Target, a DUF3606 domain-containing protein from Ferruginibacter: MSSEIKIKIPVKFDTINSNDLSELIWWSAHLGVGPEKLLSAIDHIGNSVQEVRKHIGLRNTEGNQKLR

Starting nanobody: QVQLVESGGGLVQAGDSLRLSCAASGRTDSIALIAWFRQAPGKEREFVAAILWSGRGAYYADSVRGRFTISKDNAKNTVNLRMNSLKSEDTAIYYCAALPESSNYLSSSDELFDYWGQGTQVTVSS

Computed backbone of the complex, before any changes:
């Protein structure tokens, strides 16, 4: 049996607490981007889930490859 | 793929310091972060510390905060765990593991980390 970082569903869904590793990973999975790309987005536009989701979508529309 | 090799374990006395290294090779451009875990006999594996592959952030378990420091040597693709003020309860096999920079994570998976090292034994005698 492997024990890893316990990933919990965030308490709030409107902002991302990037100082919490569990929450960072949860949002990376939910938004479909790796943790480094997610942190880069937060650095540029803040931690609003709505604004981060728009930022990721705009980058994808501009010809960036999807993370898949 | 990614291969991880731990080194630096050994037998030390309480209060001593020890430095563990995790050398990564292969597709290291696919790594999001490296974490250290440890497992004492009869106990579950527990998180110790993690560092983002970019080096921009580090995370620590409460039991080691202030005593352990995780860092990354970009020139060598090596993550180091400097362990100061070691205690007998730090005795364990220490593993490094890599989380990929992909979108296929599971939010509550026990297998979140795809790549694991072989482990290195740290024994702290009083």
């Amino acid at each position: 049996m492997s024990s890893e970082i316990k990933i919990k569903i965030p308490v709030k869904f409107d902002t991302i607490n990037s100082n919490d590793l569990s929450e960072l990973i949860w949002w990376s999975a939910h938004l479909g981007v790796g943790p480094e790309k997610l942190l880069s987005a937060i650095d540029h536009i803040g931690n609003s889930v709505q604004e981060v989701r728009k930022h990721i979508g705009l980058r994808n529309t501009e010809g960036n490859q999807k993370l898949r | 793929q990614v291969q991880l090799v731990e080194s630096g374990g050994g037998l030390v006395q309480a209060g001593d310091s020890l430095r563990l290294s995790c050398a990564a090779s292969g597709r290291t451009d696919s790594i999001a972060l490296i974490a250290w875990f440890r497992q004492a006999p009869g106990k579950e594996r527990e998180f110790v510390a993690a560092i983002l592959w970019s080096g921009r952030g580090a995370y620590y378990a409460d039991s080691v905060r202030g005593r352990f420091t995780i860092s990354k040597d970009n020139a060598k693709n090596t993550v180091n765990l400097r362990m100061n003020s070691l205690k007998s309860e730090d005795t364990a096999i220490y593993y490094c593991a890599a989380l990929p920079e992909s979108s296929n994570y599971l939010s509550s998976s026990d297998e979140l980390f795809d790549y694991w090292g072989q482990g290195t034994q740290v024994t702290v005698s009083s």

The site combined the target's N-terminal stretch (E4, I5, I7), a largely hydrophobic helical patch (L21, I25, P35, L39) and the charged residues E36, K37 and D43. All structures and outcomes here were computed by a prediction model, and none was measured. Numbering runs sequentially along each chain, without an antibody scheme. Mutations are always in the binder, and "the parent" is the best design up to that point.

## Variant 1: positions 33 and 54

This variant changed L to R at position 33 (CDR1) and S to L at position 54 (CDR2). L33 had grazed target L21, while S54 hydrogen-bonded to target E36. Versus the parent, the pair was predicted to bind far worse. No reliable pose emerged. A charge beside a hydrophobic patch or lost hydrogen bonding could have been responsible.

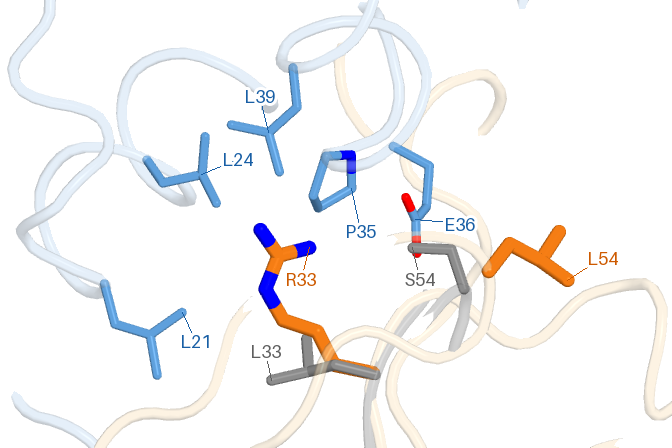
L33R and S54L overlaid on the parent's pose near target L21 and E36, with old side chains gray, new ones orange and target residues blue. In every panel, a dashed line is a polar contact in that particular model; only those that persist from model to model count as bonds in the text.

## Variant 2: positions 103 and 110

In CDR3, S became I at position 103 and D became E at position 110. S103 had rested on target G32, and D110 had brushed target S2 and E4. The complex was expected to form about as readily. I103 reached target A29 and P35, but binder Y105 lost target S28 and P35, suggesting a trade of contacts. E110 held no lasting contact.

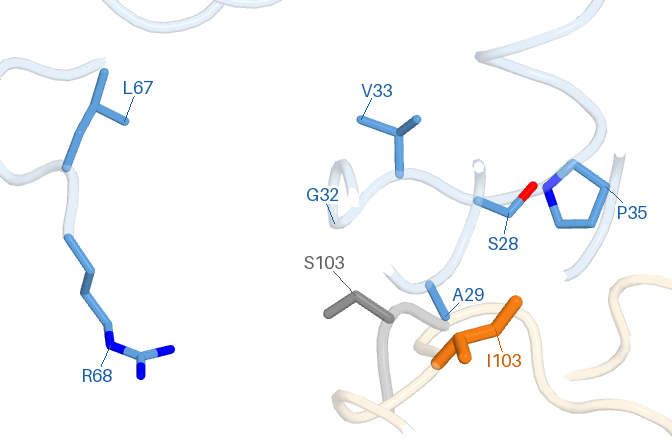
S103I beside target A29, G32 and P35.

## Variant 3: position 52

The mutation was L to R at position 52 (CDR2), where leucine had lain against target E36 and L39. It increased predicted affinity, and this variant became the parent. R52 formed salt bridges with target E36 and D43 while still touching L39. Pairing with both acids apparently outweighed the loss of binder S54's hydrogen bonds.

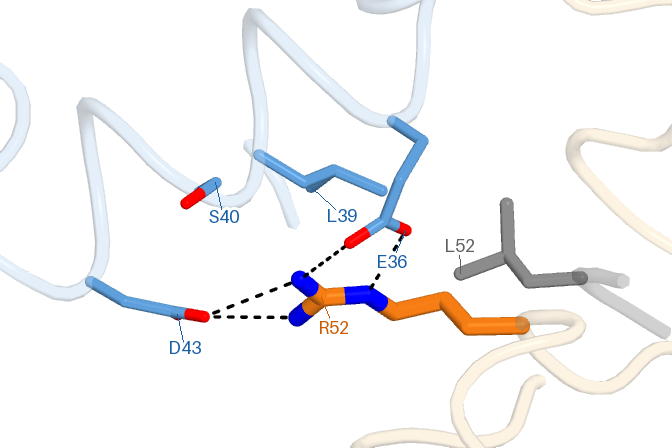
L52R with target E36, L39 and D43.

## Variant 4: position 59

Here Y became K at position 59 (CDR2). Tyrosine had hydrogen-bonded to the backbone of target S18 and touched N19 and L21. The variant was predicted to bind about as well as the parent. K59 kept only target N19, so the ring's other contacts seemed dispensable.

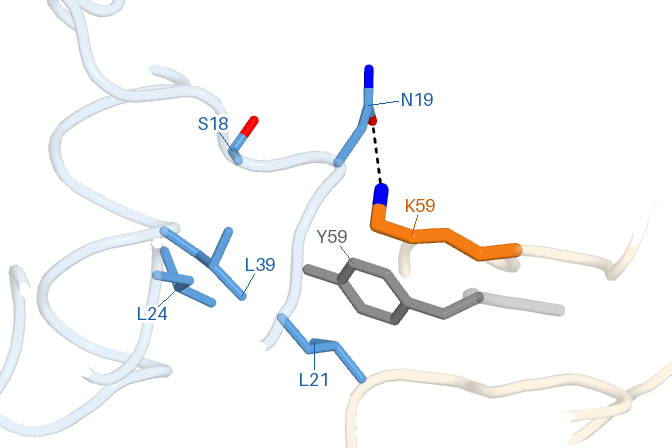
Y59K near target S18, N19 and L21.

## Variant 5: position 101

This variant changed E to D at position 101 (CDR3). Glutamate had touched target G34 and E36 and hydrogen-bonded to the backbone of E36 and K37. The modelled complex formed about as readily. The shorter acid traded the backbone bond to target K37 for a salt bridge with it, apparently an even exchange.

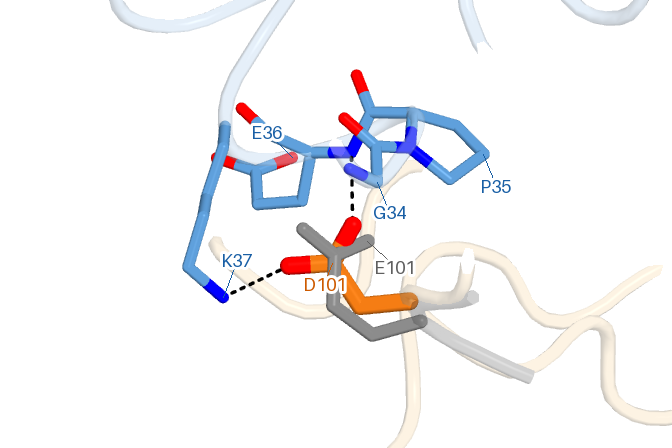
E101D beside target G34, E36 and K37.

## Variant 6: position 55

The mutation was G to R at position 55 (CDR2), which had no consistent contact with the target. Predicted affinity dropped sharply, and the model found no convincing pose. Contacts did not explain this, though the loop may have needed glycine's small size or backbone freedom.

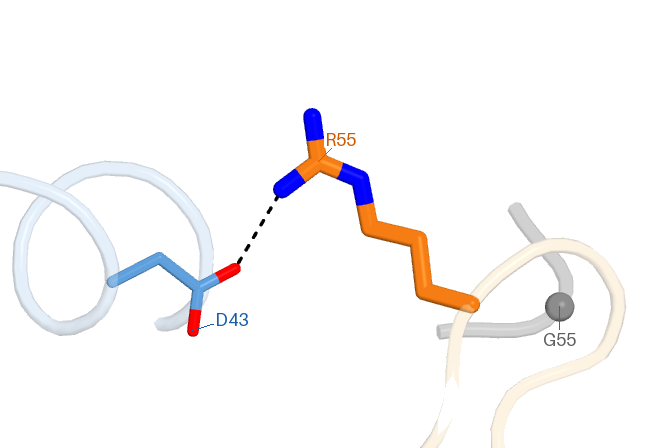
G55R with target D43.

## Variant 7: position 33

Here L became E at position 33, where the parent's leucine sat against target L21. The variant was predicted to bind far worse and had no dependable pose. With arginine also present in a sharp loss, the likely lesson was that this hydrophobic spot tolerated charge poorly.

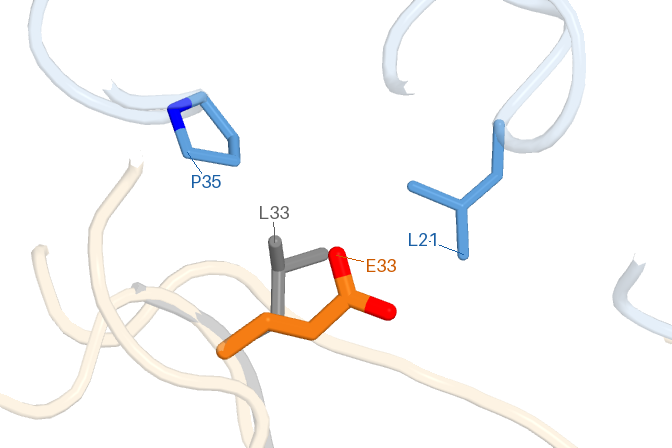
L33E overlaid on the parent's pose near target L21 and P35.

## Variant 8: position 52

This variant changed R to Y at position 52, replacing the residue that bridged target E36 and D43. The complex was expected to form far less readily. Y52 lay against target L24 and L39, and binder R56 picked up a salt bridge to target E36. Neither seemed to make up for the double charge pairing, and the ring may also have fitted poorly.

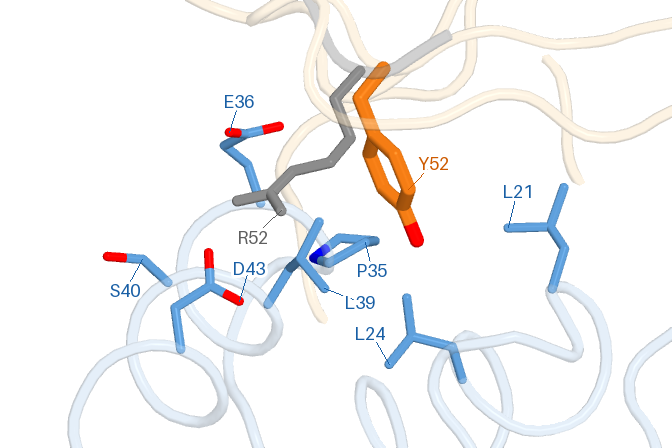
R52Y among target L24, E36, L39 and D43.

## Variant 9: position 102

The mutation was S to N at position 102 (CDR3), where serine had skimmed target S28, G34 and P35. It decreased predicted affinity. N102 made no persistent contact, and binder S103 lost target G32, so the larger side chain may have shifted the loop.

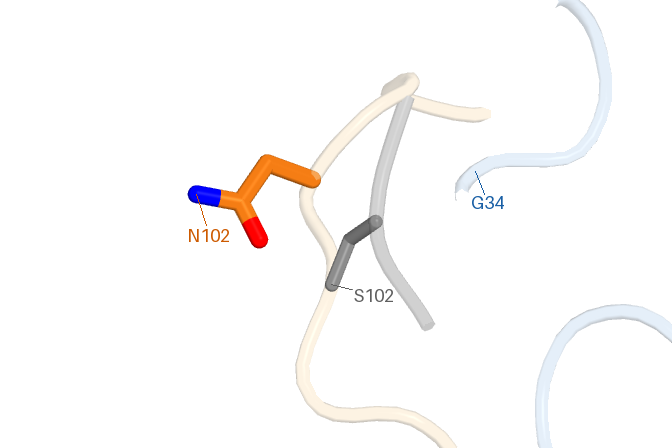
S102N near target G34.

## Variant 10: positions 33 and 100

Here L became M at position 33 and P became V at position 100 (CDR3). L33 had contacted target L21, and P100 had grazed target P35. The pair was predicted to bind worse than the parent. M33 kept its contact, but V100 had none, and binder A32, L99 and S103 lost target P35, I25 and G32, respectively. Removing proline may have loosened CDR3, although neither mutation was tested alone.

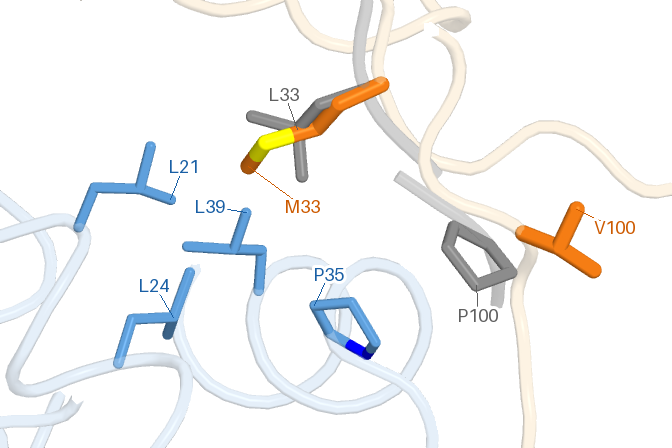
L33M and P100V near target L21 and P35.

## Variant 11: position 101

This variant changed E to Y at position 101, where glutamate hydrogen-bonded to the backbone of target E36 and K37. The complex was predicted to form far less readily, with no credible pose. Since aspartate had been tolerated, this helix start probably favored a compact acid that could accept backbone hydrogen bonds.

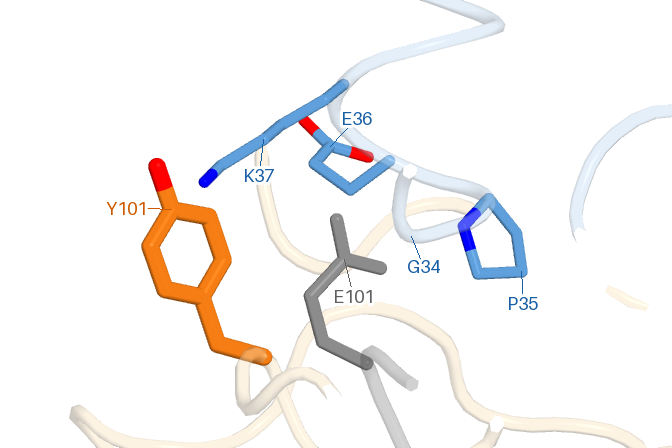
E101Y with target G34, P35, E36 and K37.

## Variant 12: positions 100 and 112

In CDR3, P became E at position 100 and L became K at position 112. P100 had brushed target P35, while L112 covered target I5, K6, I7 and I25. Together they decreased predicted affinity. E100 still brushed target P35, but K112 held no stable contact. Lost hydrophobic packing was a plausible cause, though the missing proline could have contributed.

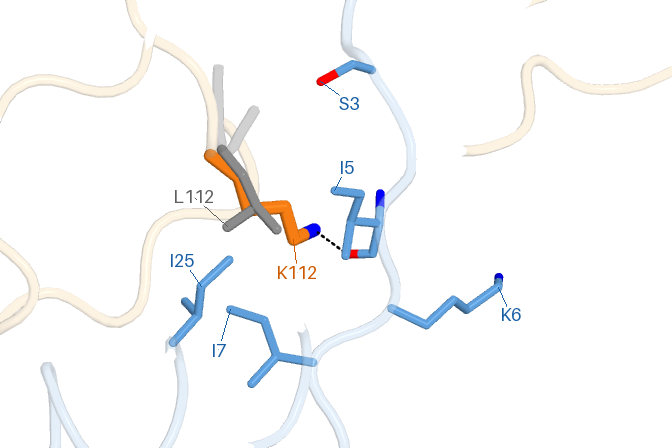
L112K near target I5, K6, I7 and I25.

## Variant 13: positions 33 and 105

The mutations were L to F at position 33 and Y to W at position 105 (CDR3). L33 had touched target L21, and Y105 had touched target I25, A29 and P35. The variant was predicted to bind about equally well. F33 spread across target L21, L24, P35 and L39, and W105 met target I25, S28, G34 and P35. Binder F37, L99 and S103 lost contacts, perhaps offsetting the gains.

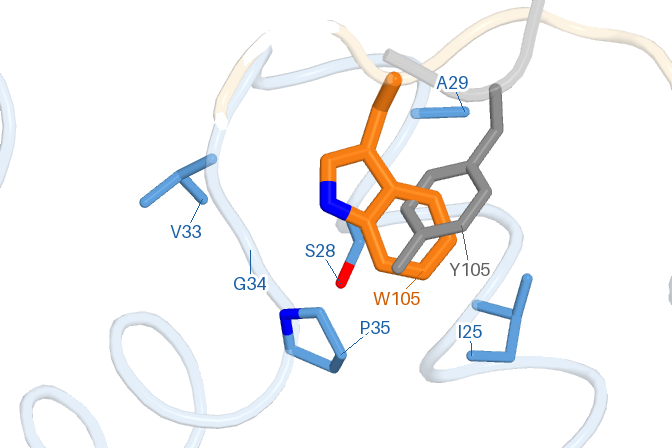
Y105W near target I25, S28 and P35, with the parent overlaid on the new pose.

## Variant 14: positions 101 and 105

This variant changed E to D at position 101 and Y to L at position 105. E101 had bonded to the backbone of target E36 and K37, and Y105 had lain on target I25, A29 and P35. The complex was expected to form more readily, so both mutations entered the parent.

D101 again formed a salt bridge with target K37, and L105 kept target I25 and P35. Binder L106 gained target I25, while binder L112 and F113 gained backbone hydrogen bonds to target E4. Because D101 alone had made little difference, leucine probably supplied the gain, alone or in concert with it, perhaps by letting CDR3 settle differently.

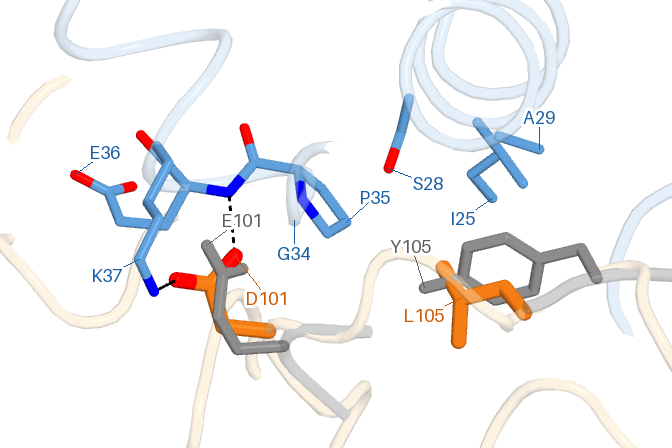
E101D and Y105L with target I25, P35, E36 and K37.

## Variant 15: position 113

Here F became M at position 113 (CDR3). Phenylalanine had rested on target E4 and I5, with a backbone hydrogen bond to E4. The change greatly decreased predicted affinity. M113 kept no regular contact, and binder L112 also lost its bond to target E4. The rigid ring probably helped hold the target's N-terminal stretch in place.

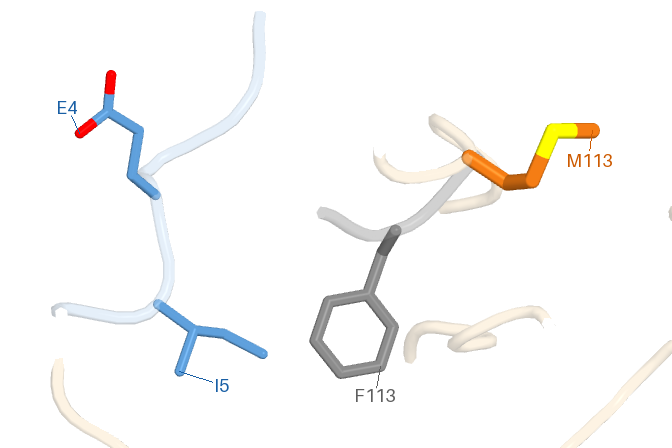
F113M beside target E4 and I5.

## Variant 16: position 112

The mutation was L to D at position 112, where leucine had touched target I7 and I25 and made a backbone hydrogen bond to E4. It was predicted to bind worse than the parent. D112 only grazed target I25, and binder L105 and L106 lost contacts too. As with lysine earlier, charge seemed a poor match for these isoleucines.

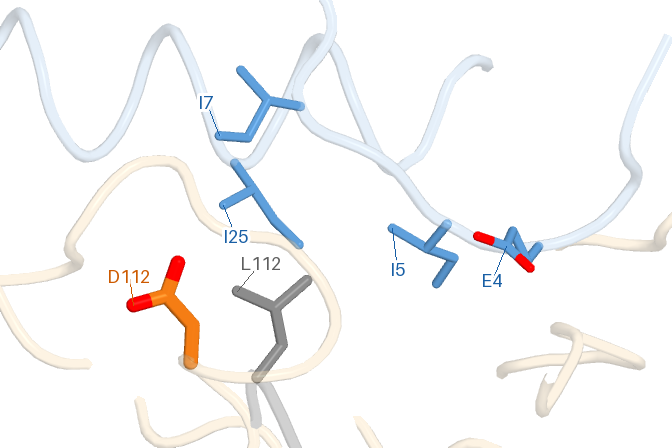
L112D among target E4, I5, I7 and I25.

## Variant 17: position 54

This variant changed S to T at position 54, which by then only skimmed target E36. The modelled complex formed about as readily. T54 made the same faint contact, so the extra methyl group apparently added little.

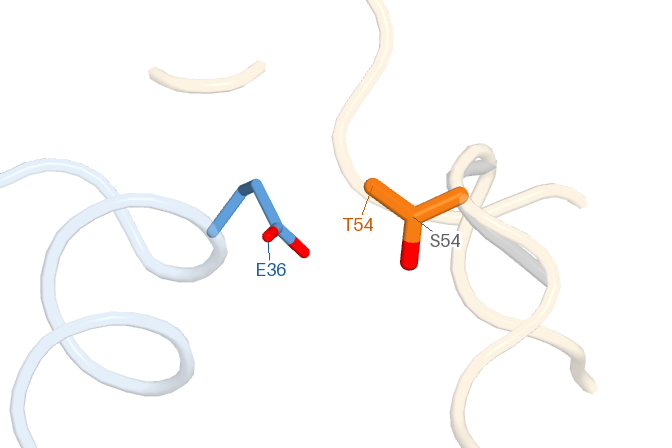
S54T near target E36.

## Variant 18: position 54

Here S became H at position 54, again replacing that light touch on target E36. The change increased predicted affinity and was kept. H54 lay against target E36, while binder F47 and L112 regained target I5 and binder Y59 reached target D20. The polar ring probably suited this acidic edge by reaching farther than serine or threonine.

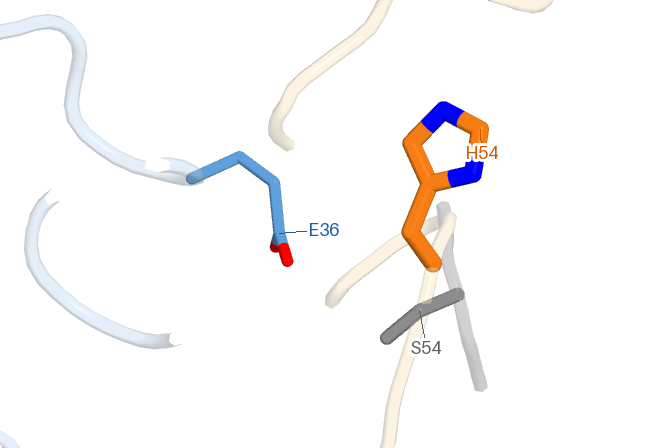
S54H beside target E36.

## What the predictions favored

The best design combined L to R at position 52, S to H at 54, E to D at 101 and Y to L at 105. It was predicted to bind far better than the starting nanobody, with a confidently modelled interface.

Final sequence: QVQLVESGGGLVQAGDSLRLSCAASGRTDSIALIAWFRQAPGKEREFVAAIRWHGRGAYYADSVRGRFTISKDNAKNTVNLRMNSLKSEDTAIYYCAALPDSSNLLSSSDELFDYWGQGTQVTVSS

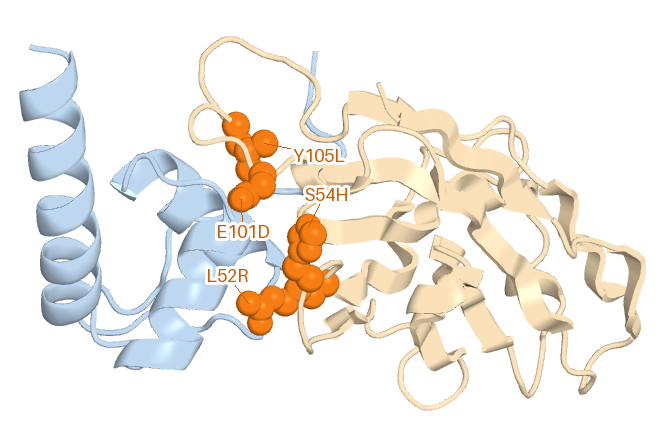
The final complex, with the target pale blue, the binder pale orange and the mutated side chains as orange spheres.

Around the target's charged helix, the predictions favored arginine at binder position 52 to bridge E36 and D43, histidine at 54 against E36, and an acid at 101 to meet the E36 and K37 backbone. On the hydrophobic side, they favored a nonpolar residue at 33 near target L21, leucine at 105 on target P35, leucine at 112 on target I5 and I25, and phenylalanine at 113 against target E4 and I5.

Binder positions 59, 103 and 110 tolerated the replacements tried. The predictions argued against charge at 33 or 112, tyrosine at 52 or 101, and methionine at 113. They also favored keeping binder G55, S102 and, less certainly, P100, which barely met the target but may have shaped the loops that did.